# Fitting a helical minibinder to an Archangium carrier domain

How does a binder cover a greasy patch while accommodating the charged groups around it? That is the problem posed by this site on a carrier domain-containing protein from Archangium, where a helix with exposed hydrophobic side chains adjoins an acidic loop. Every structure and binding outcome here is a computational prediction rather than a measurement.

Target sequence: MSARSTEDIQRWLVERVAGFLELTPTDIDVRAPFQHYGLDSMEQLRVIGELETWLQRELDETLLRQYPTIESVAAFLSKAA

Starting minibinder, 70 residues: SELSEEEAAIYRVLYRALRRAARRDPGGEELREVYEEYRPRLSENGSPVLLEAFEEAYEFLRAEELRRAQ

Predicted starting complex, target first:
């Protein structure tokens, strides 16, 4: 499968996280930890499951704990293609 | 009752976590640790259908591990 760029993955994650939190995308700081926004473990699993569908990849359930910001996880996912 | 597409995505991630834990630790300790980490969240914030599926997956894997331990 073709890889998604870091920028594409960041944009996708910004939209999803903003949606879960009922914020606008401009309220999301990609450098802030997911804990900053109060993204709970169920929301994290939902994000991981949606990422799996979008990227067509299996992802570890601890992914967002290992890469705790949108910036860091997007960088990881774009390189592991 | 059937899982929604969103619930199915969550279920896949959780089932893999349970299965990997069971394989790493045949004694079942890691399997139970994963179960105990997520069950309260599913009970509080998840759907009844997803919680039931998760509990069934756990019981299935626990039974397999107990059989192998004999």
């Amino acid at each position: 499968m073709s890889a998604r760029s870091t920028e594409d993955i960041q944009r996708w994650l910004v939209e999803r996280v903003a949606g879960f939190l009922e914020l606008t995308p401009t309220d999301i700081d990609v450098r802030a930890p997911f804990q900053h926004y109060g993204l709970d473990s169920m929301e994290q699993l939902r994000v991981i499951g949606e990422l799996e569908t979008w990227l067509q990849r299996e992802l570890d359930e601890t992914l967002l704990r290992q890469y705790p910001t949108i910036e860091s996880v997007a960088a990881f996912l774009s390189k592991a293609a | 009752s059937e899982l929604s597409e969103e619930e199915a995505a969550i279920y896949r991630v959780l089932y893999r976590a349970l299965r990997r834990a069971a394989r790493r630790d045949p004694g079942g300790e890691e399997l139970r640790e994963v179960y105990e980490e997520y069950r309260p969240r599913l009970s509080e914030n998840g759907s009844p259908v997803l919680l039931e599926a998760f509990e069934e997956a756990y019981e299935f894997l626990r039974a397999e591990e107990l059989r192998r331990a004999q």

In the binder's first helix, Ile10, Val13 and Leu14 cover the target's Met42, Leu45 and Ile48. Binder Glu6 pairs with target Arg46, while binder Arg12, Arg16 and Arg20 face the target's acidic edge of Glu52, Glu58, Asp60 and Glu61. The second helix contributes Glu37, Tyr38, Arg41 and Leu42. Each variant is made from and compared with the best design so far, called the template.

## 1. Arg16Trp

Arg16Trp is computed to be unfavorable. The template's arginine forms salt bridges with target Glu52 and Glu58 and hydrogen-bonds to the backbone of Leu59. The variant cannot be placed reliably; a bulky aromatic ring may suit this polar edge poorly.

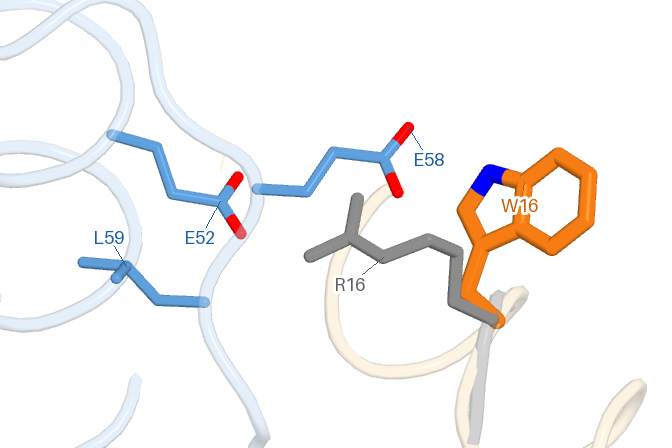
Arg16Trp overlaid on the template's pose, with the old side chain gray, the new one orange, and target Glu52, Glu58 and Leu59 blue. Each close-up shows one of several predicted models, with close polar atoms joined by dashes; the text follows the consensus of the predictions, so the two can differ.

## 2. Arg16Glu/Tyr38Asp

With Arg16Glu/Tyr38Asp, predicted affinity is lower. One new carboxylate would face the acidic edge, and the other replaces a ring resting on target Leu45. No dependable pose emerges, and either change could be responsible.

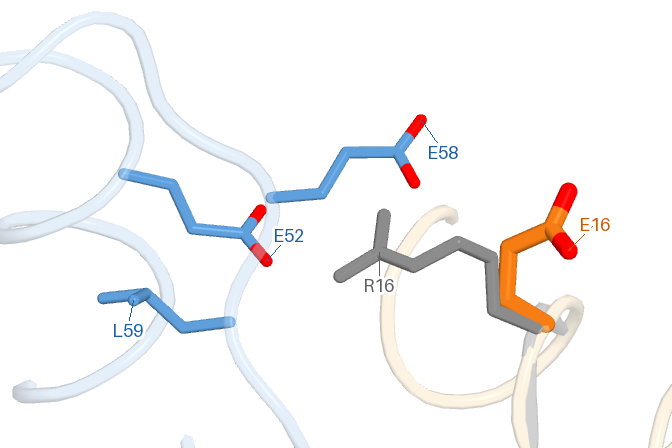
Arg16Glu overlaid on the template's pose, beside target Glu52, Glu58 and Leu59.

## 3. Ile10Tyr

Computed binding goes down with Ile10Tyr. Isoleucine nestles among target Met42, Leu45 and Arg46. Tyrosine may be too large for that space, although the variant's placement is uncertain.

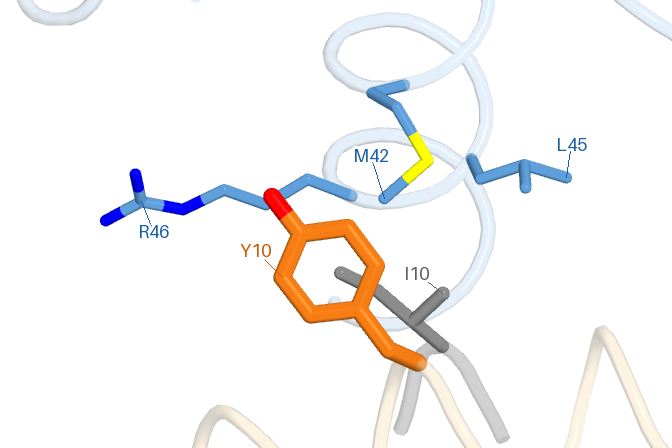
Ile10Tyr with target Met42, Leu45 and Arg46.

## 4. Ile10Gln

Ile10Gln lowers predicted affinity. Again the model settles on no clear arrangement. A polar amide is probably a poor substitute for hydrocarbon against target Met42 and Leu45.

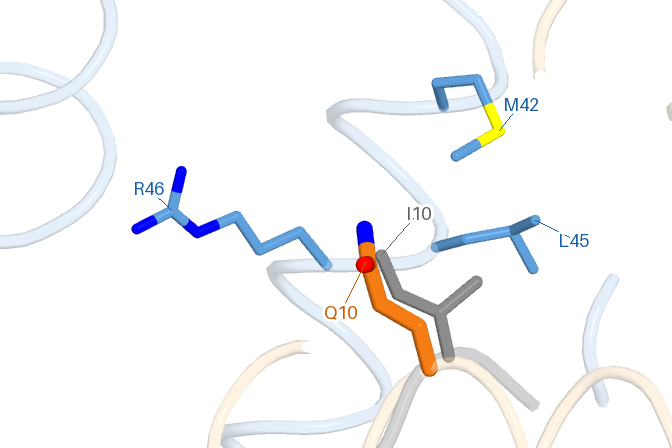
Ile10Gln with target Met42, Leu45 and Arg46.

## 5. Asn45Tyr

Asn45Tyr is computed to be favorable, and this variant becomes the template. The second-helix asparagine only grazes target Asp40 and Met42, whereas tyrosine lies against Met42, plausibly burying more of the methionine. Elsewhere, binder Arg12 gains a hydrogen bond to the backbone of target Gly49, and Arg16 loses its salt bridge to target Glu58.

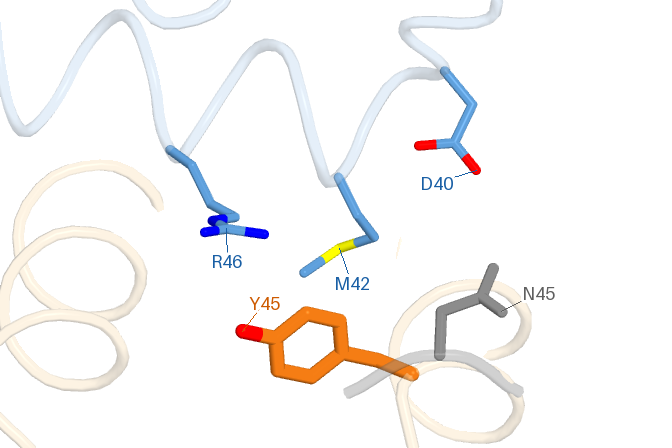
Asn45Tyr with target Asp40, Met42 and Arg46.

## 6. Arg16His/Ala17Tyr

For Arg16His/Ala17Tyr, computed binding goes down. Histidine hydrogen-bonds to target Glu58 but lacks arginine's links to Glu52 and Leu59. Tyrosine touches target Glu61, as alanine does. The second helix also gives up contacts with target Arg65 and Met42, and neither change can be blamed alone.

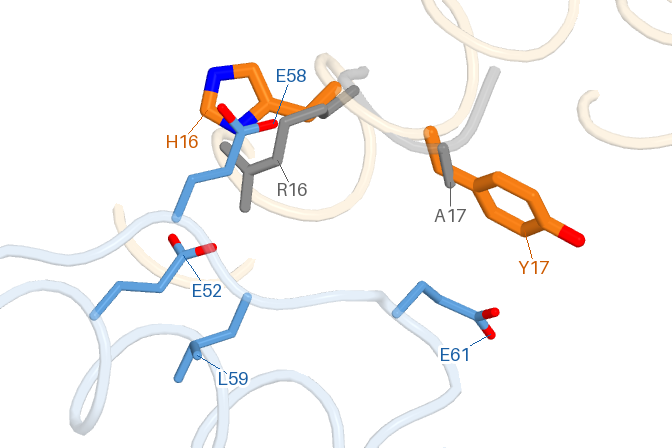
Arg16His/Ala17Tyr with target Glu52, Glu58, Leu59 and Glu61.

## 7. Ile10Leu

Ile10Leu is computed to be unfavorable. Isoleucine's fit against target Met42, Leu45 and Arg46 gives way to an uncertain pose. Leucine is similarly sized and greasy but branches farther from the backbone, so shape seems to matter here.

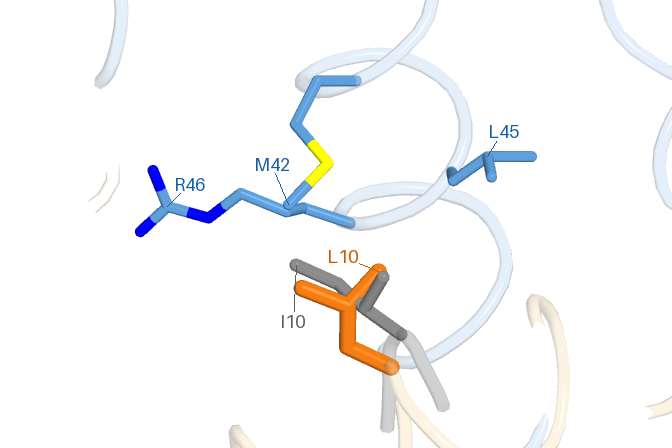
Ile10Leu with target Met42, Leu45 and Arg46.

## 8. Val13Tyr

Predicted affinity is far lower with Val13Tyr. Valine sits against target Ile48 and Glu61, in the middle of the interface. The variant finds no convincing placement, perhaps because the ring holds the surfaces apart.

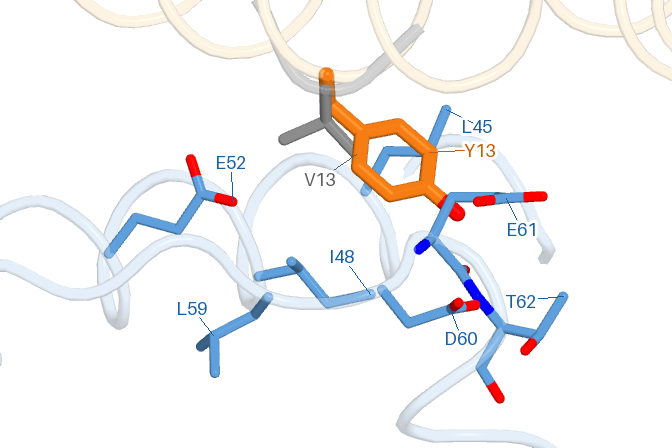
Val13Tyr overlaid on the template's pose, among target Leu45, Ile48, Glu52, Leu59, Asp60, Glu61 and Thr62.

## 9. Ile10Gln

Ile10Gln, now on the template carrying Tyr45, again lowers computed binding. Glutamine keeps contact with target Leu45 and Arg46 but trades packing against Met42 for a hydrogen bond to its backbone. Binder Arg16 regains its salt bridge to target Glu58. These polar gains apparently cannot replace the nonpolar fit.

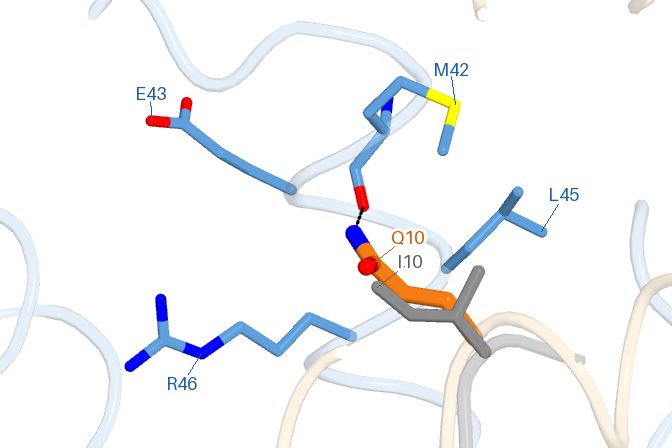
Ile10Gln with target Met42, Glu43, Leu45 and Arg46.

## 10. Val13Glu

With Val13Glu, computed binding goes down sharply. No trustworthy pose results. In valine's place, a carboxylate would lie by target Ile48 and Glu61, likely suffering both loss of water and charge repulsion.

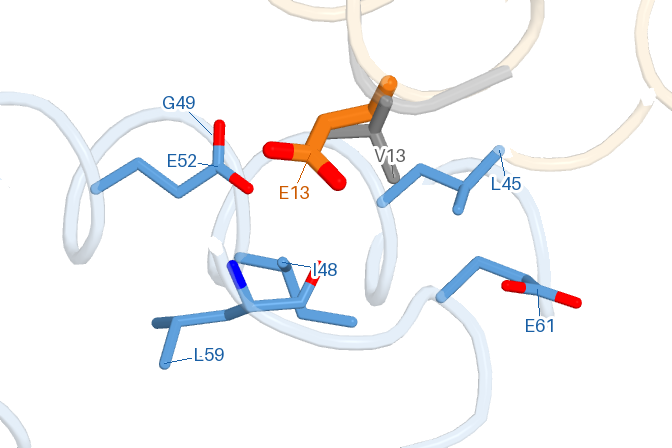
Val13Glu overlaid on the template's pose, among target Leu45, Ile48, Gly49, Glu52, Leu59 and Glu61.

## 11. Arg41Gln

Arg41Gln raises predicted affinity and is carried forward. Glutamine keeps the contact with target Met42 and adds a hydrogen bond to Ser41 that this template's arginine lacks. A shorter polar side chain may fit more comfortably. Meanwhile, binder Arg16 recovers its salt bridge to target Glu58, and Ile10 loses touch with target Met42.

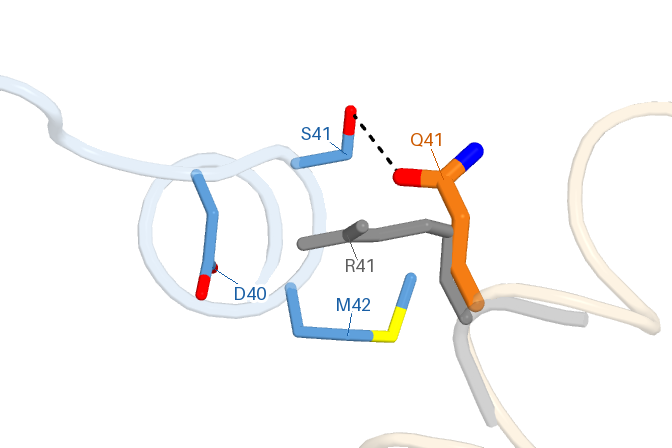
Arg41Gln with target Asp40, Ser41 and Met42.

## 12. Val13Gly

Val13Gly is computed to be strongly unfavorable. The side chain that meets target Ile48 and Glu61 is gone, and the pose becomes unreliable. Glycine probably leaves a cavity and may also loosen the helix.

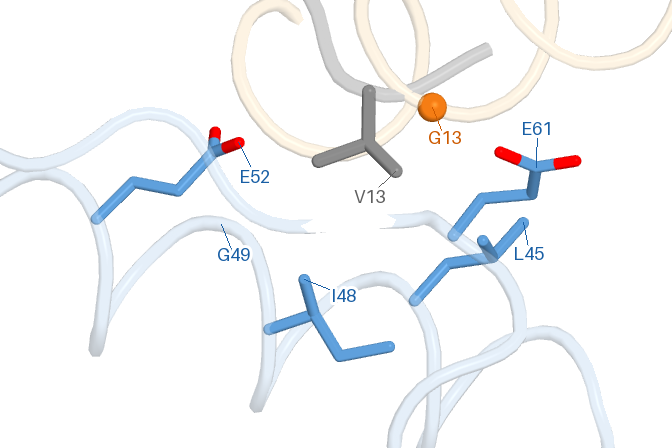
Val13Gly with target Leu45, Ile48, Gly49, Glu52 and Glu61.

## 13. Gln41Glu

Gln41Glu leaves predicted affinity about the same, so the template keeps glutamine. Glutamate retains the hydrogen bond to target Ser41 but not the contact with Met42. Either an amide or a carboxylate seems adequate here.

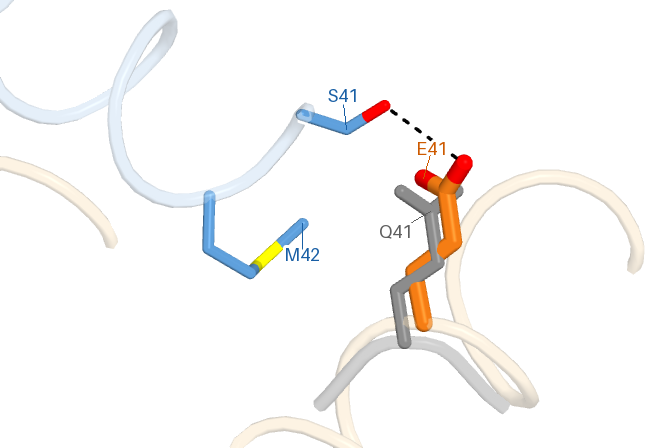
Gln41Glu with target Ser41 and Met42.

## 14. Glu6Gln

Computed binding is essentially unchanged by Glu6Gln, which is not kept. Glutamine still rests against target Arg46, with a hydrogen bond replacing the salt bridge. The charge pair therefore appears dispensable.

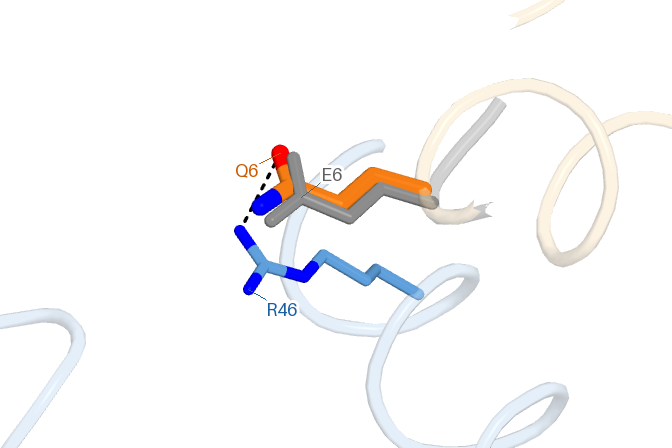
Glu6Gln with target Arg46.

## 15. Arg16Leu

Arg16Leu is computed to be roughly neutral, and the template stands. Leucine stays against target Glu58 without arginine's salt bridges to Glu52 and Glu58. Binder Arg20 switches from target Asp60 to Glu58, which may compensate.

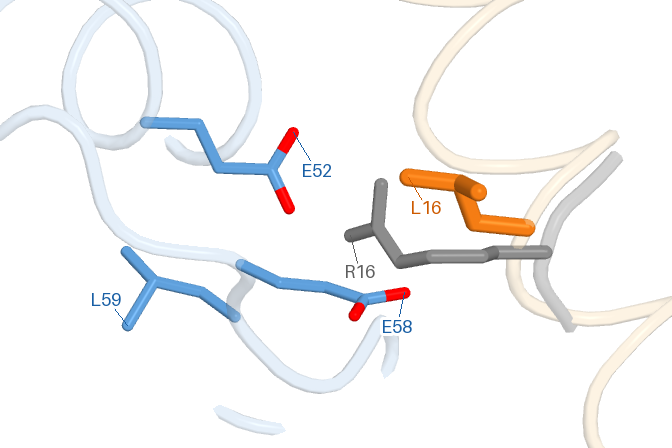
Arg16Leu with target Glu52, Glu58 and Leu59.

## 16. Glu6Pro

Predicted affinity is higher with Glu6Pro, which joins the template. Proline keeps the packing against target Arg46 and drops the salt bridge, so the contacts do not explain the gain. Its rigid ring might help organize the start of the first helix.

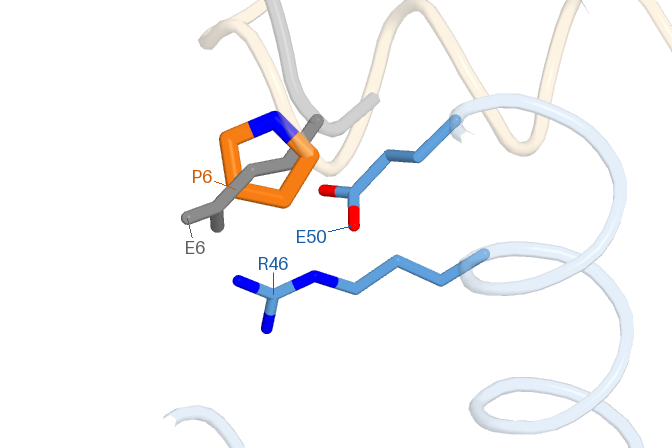
Glu6Pro with target Arg46 and Glu50.

## 17. Arg16Asn/Glu37Val

With Arg16Asn/Glu37Val, computed binding goes up, and both changes are kept. Asparagine touches and hydrogen-bonds to target Glu58, giving up arginine's links to Glu52 and Leu59. Binder Arg19 now pairs with Glu58, while Arg20 releases target Asp60. Val37 loses glutamate's salt bridge to target Arg65 and has no persistent contact of its own. The two contributions cannot be separated.

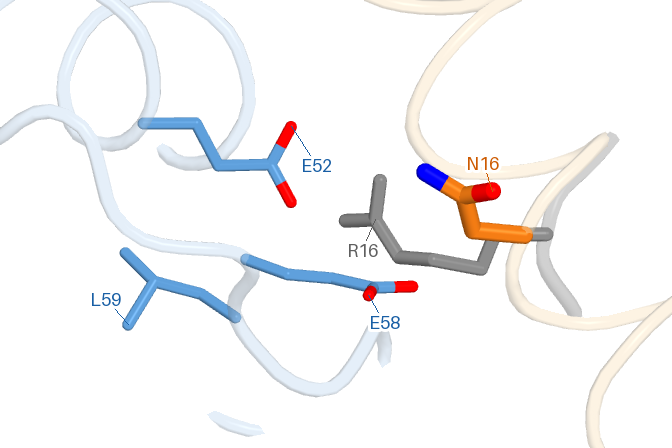
Arg16Asn with target Glu52, Glu58 and Leu59.

## 18. Asn16Asp/Ala17Ile

Asn16Asp/Ala17Ile makes predicted affinity far lower. Aspartate loses asparagine's hold on target Glu58, and binder Arg19 and Arg20 lose their salt bridges to it. Isoleucine, like alanine, touches target Glu61, but binder Val13 no longer does. Charge repulsion, crowding or both could be at work.

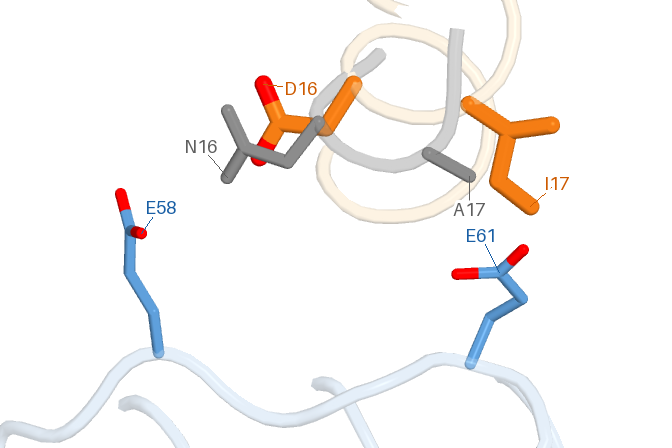
Asn16Asp/Ala17Ile with target Glu58 and Glu61.

## What this target wants

The best design is variant 17, carrying Glu6Pro/Arg16Asn/Glu37Val/Arg41Gln/Asn45Tyr. Its computed binding is far better than that of the starting design, and its interface is predicted with confidence.

Final sequence: SELSEPEAAIYRVLYNALRRAARRDPGGEELREVYEVYRPQLSEYGSPVLLEAFEEAYEFLRAEELRRAQ

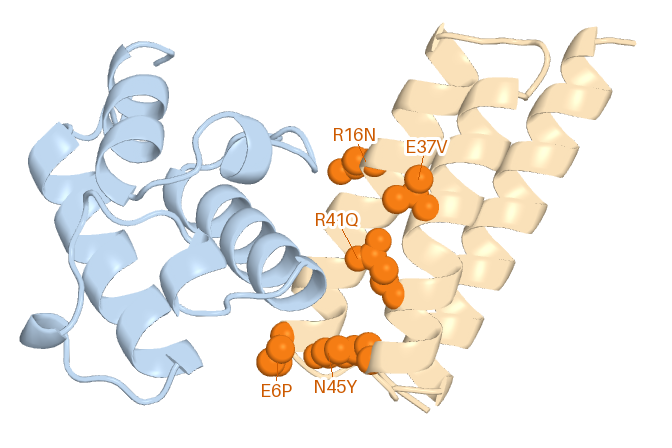
The final complex, with the target pale blue, the binder pale orange, and side chains that differ from the start as orange spheres.

The predictions favor a closely fitted hydrophobic center, with binder Ile10 against target Met42, Leu45 and Arg46, and binder Val13 against target Ile48 and Glu61. Both side chains branch next to the backbone, and every replacement tried lowers predicted affinity, most severely at position 13. Binder Leu14, Tyr38 and Leu42 extend this surface, though none is tested alone. On the second helix, the predictions favor tyrosine at position 45 to cover target Met42, and glutamine or glutamate at position 41 to hydrogen-bond to target Ser41.

The rim is more forgiving in the models, and individual salt bridges appear expendable. Proline is favored at binder position 6. Position 16 accepts arginine, leucine or, alongside Val37, asparagine, with nearby binder arginines meeting the acidic loop. The predictions argue against resizing, reshaping or adding polarity to positions 10 and 13, and against tryptophan at position 16. Less firmly, because the evidence comes from paired changes, they also disfavor acidic residues at positions 16 and 38 and bulky replacements for Ala17.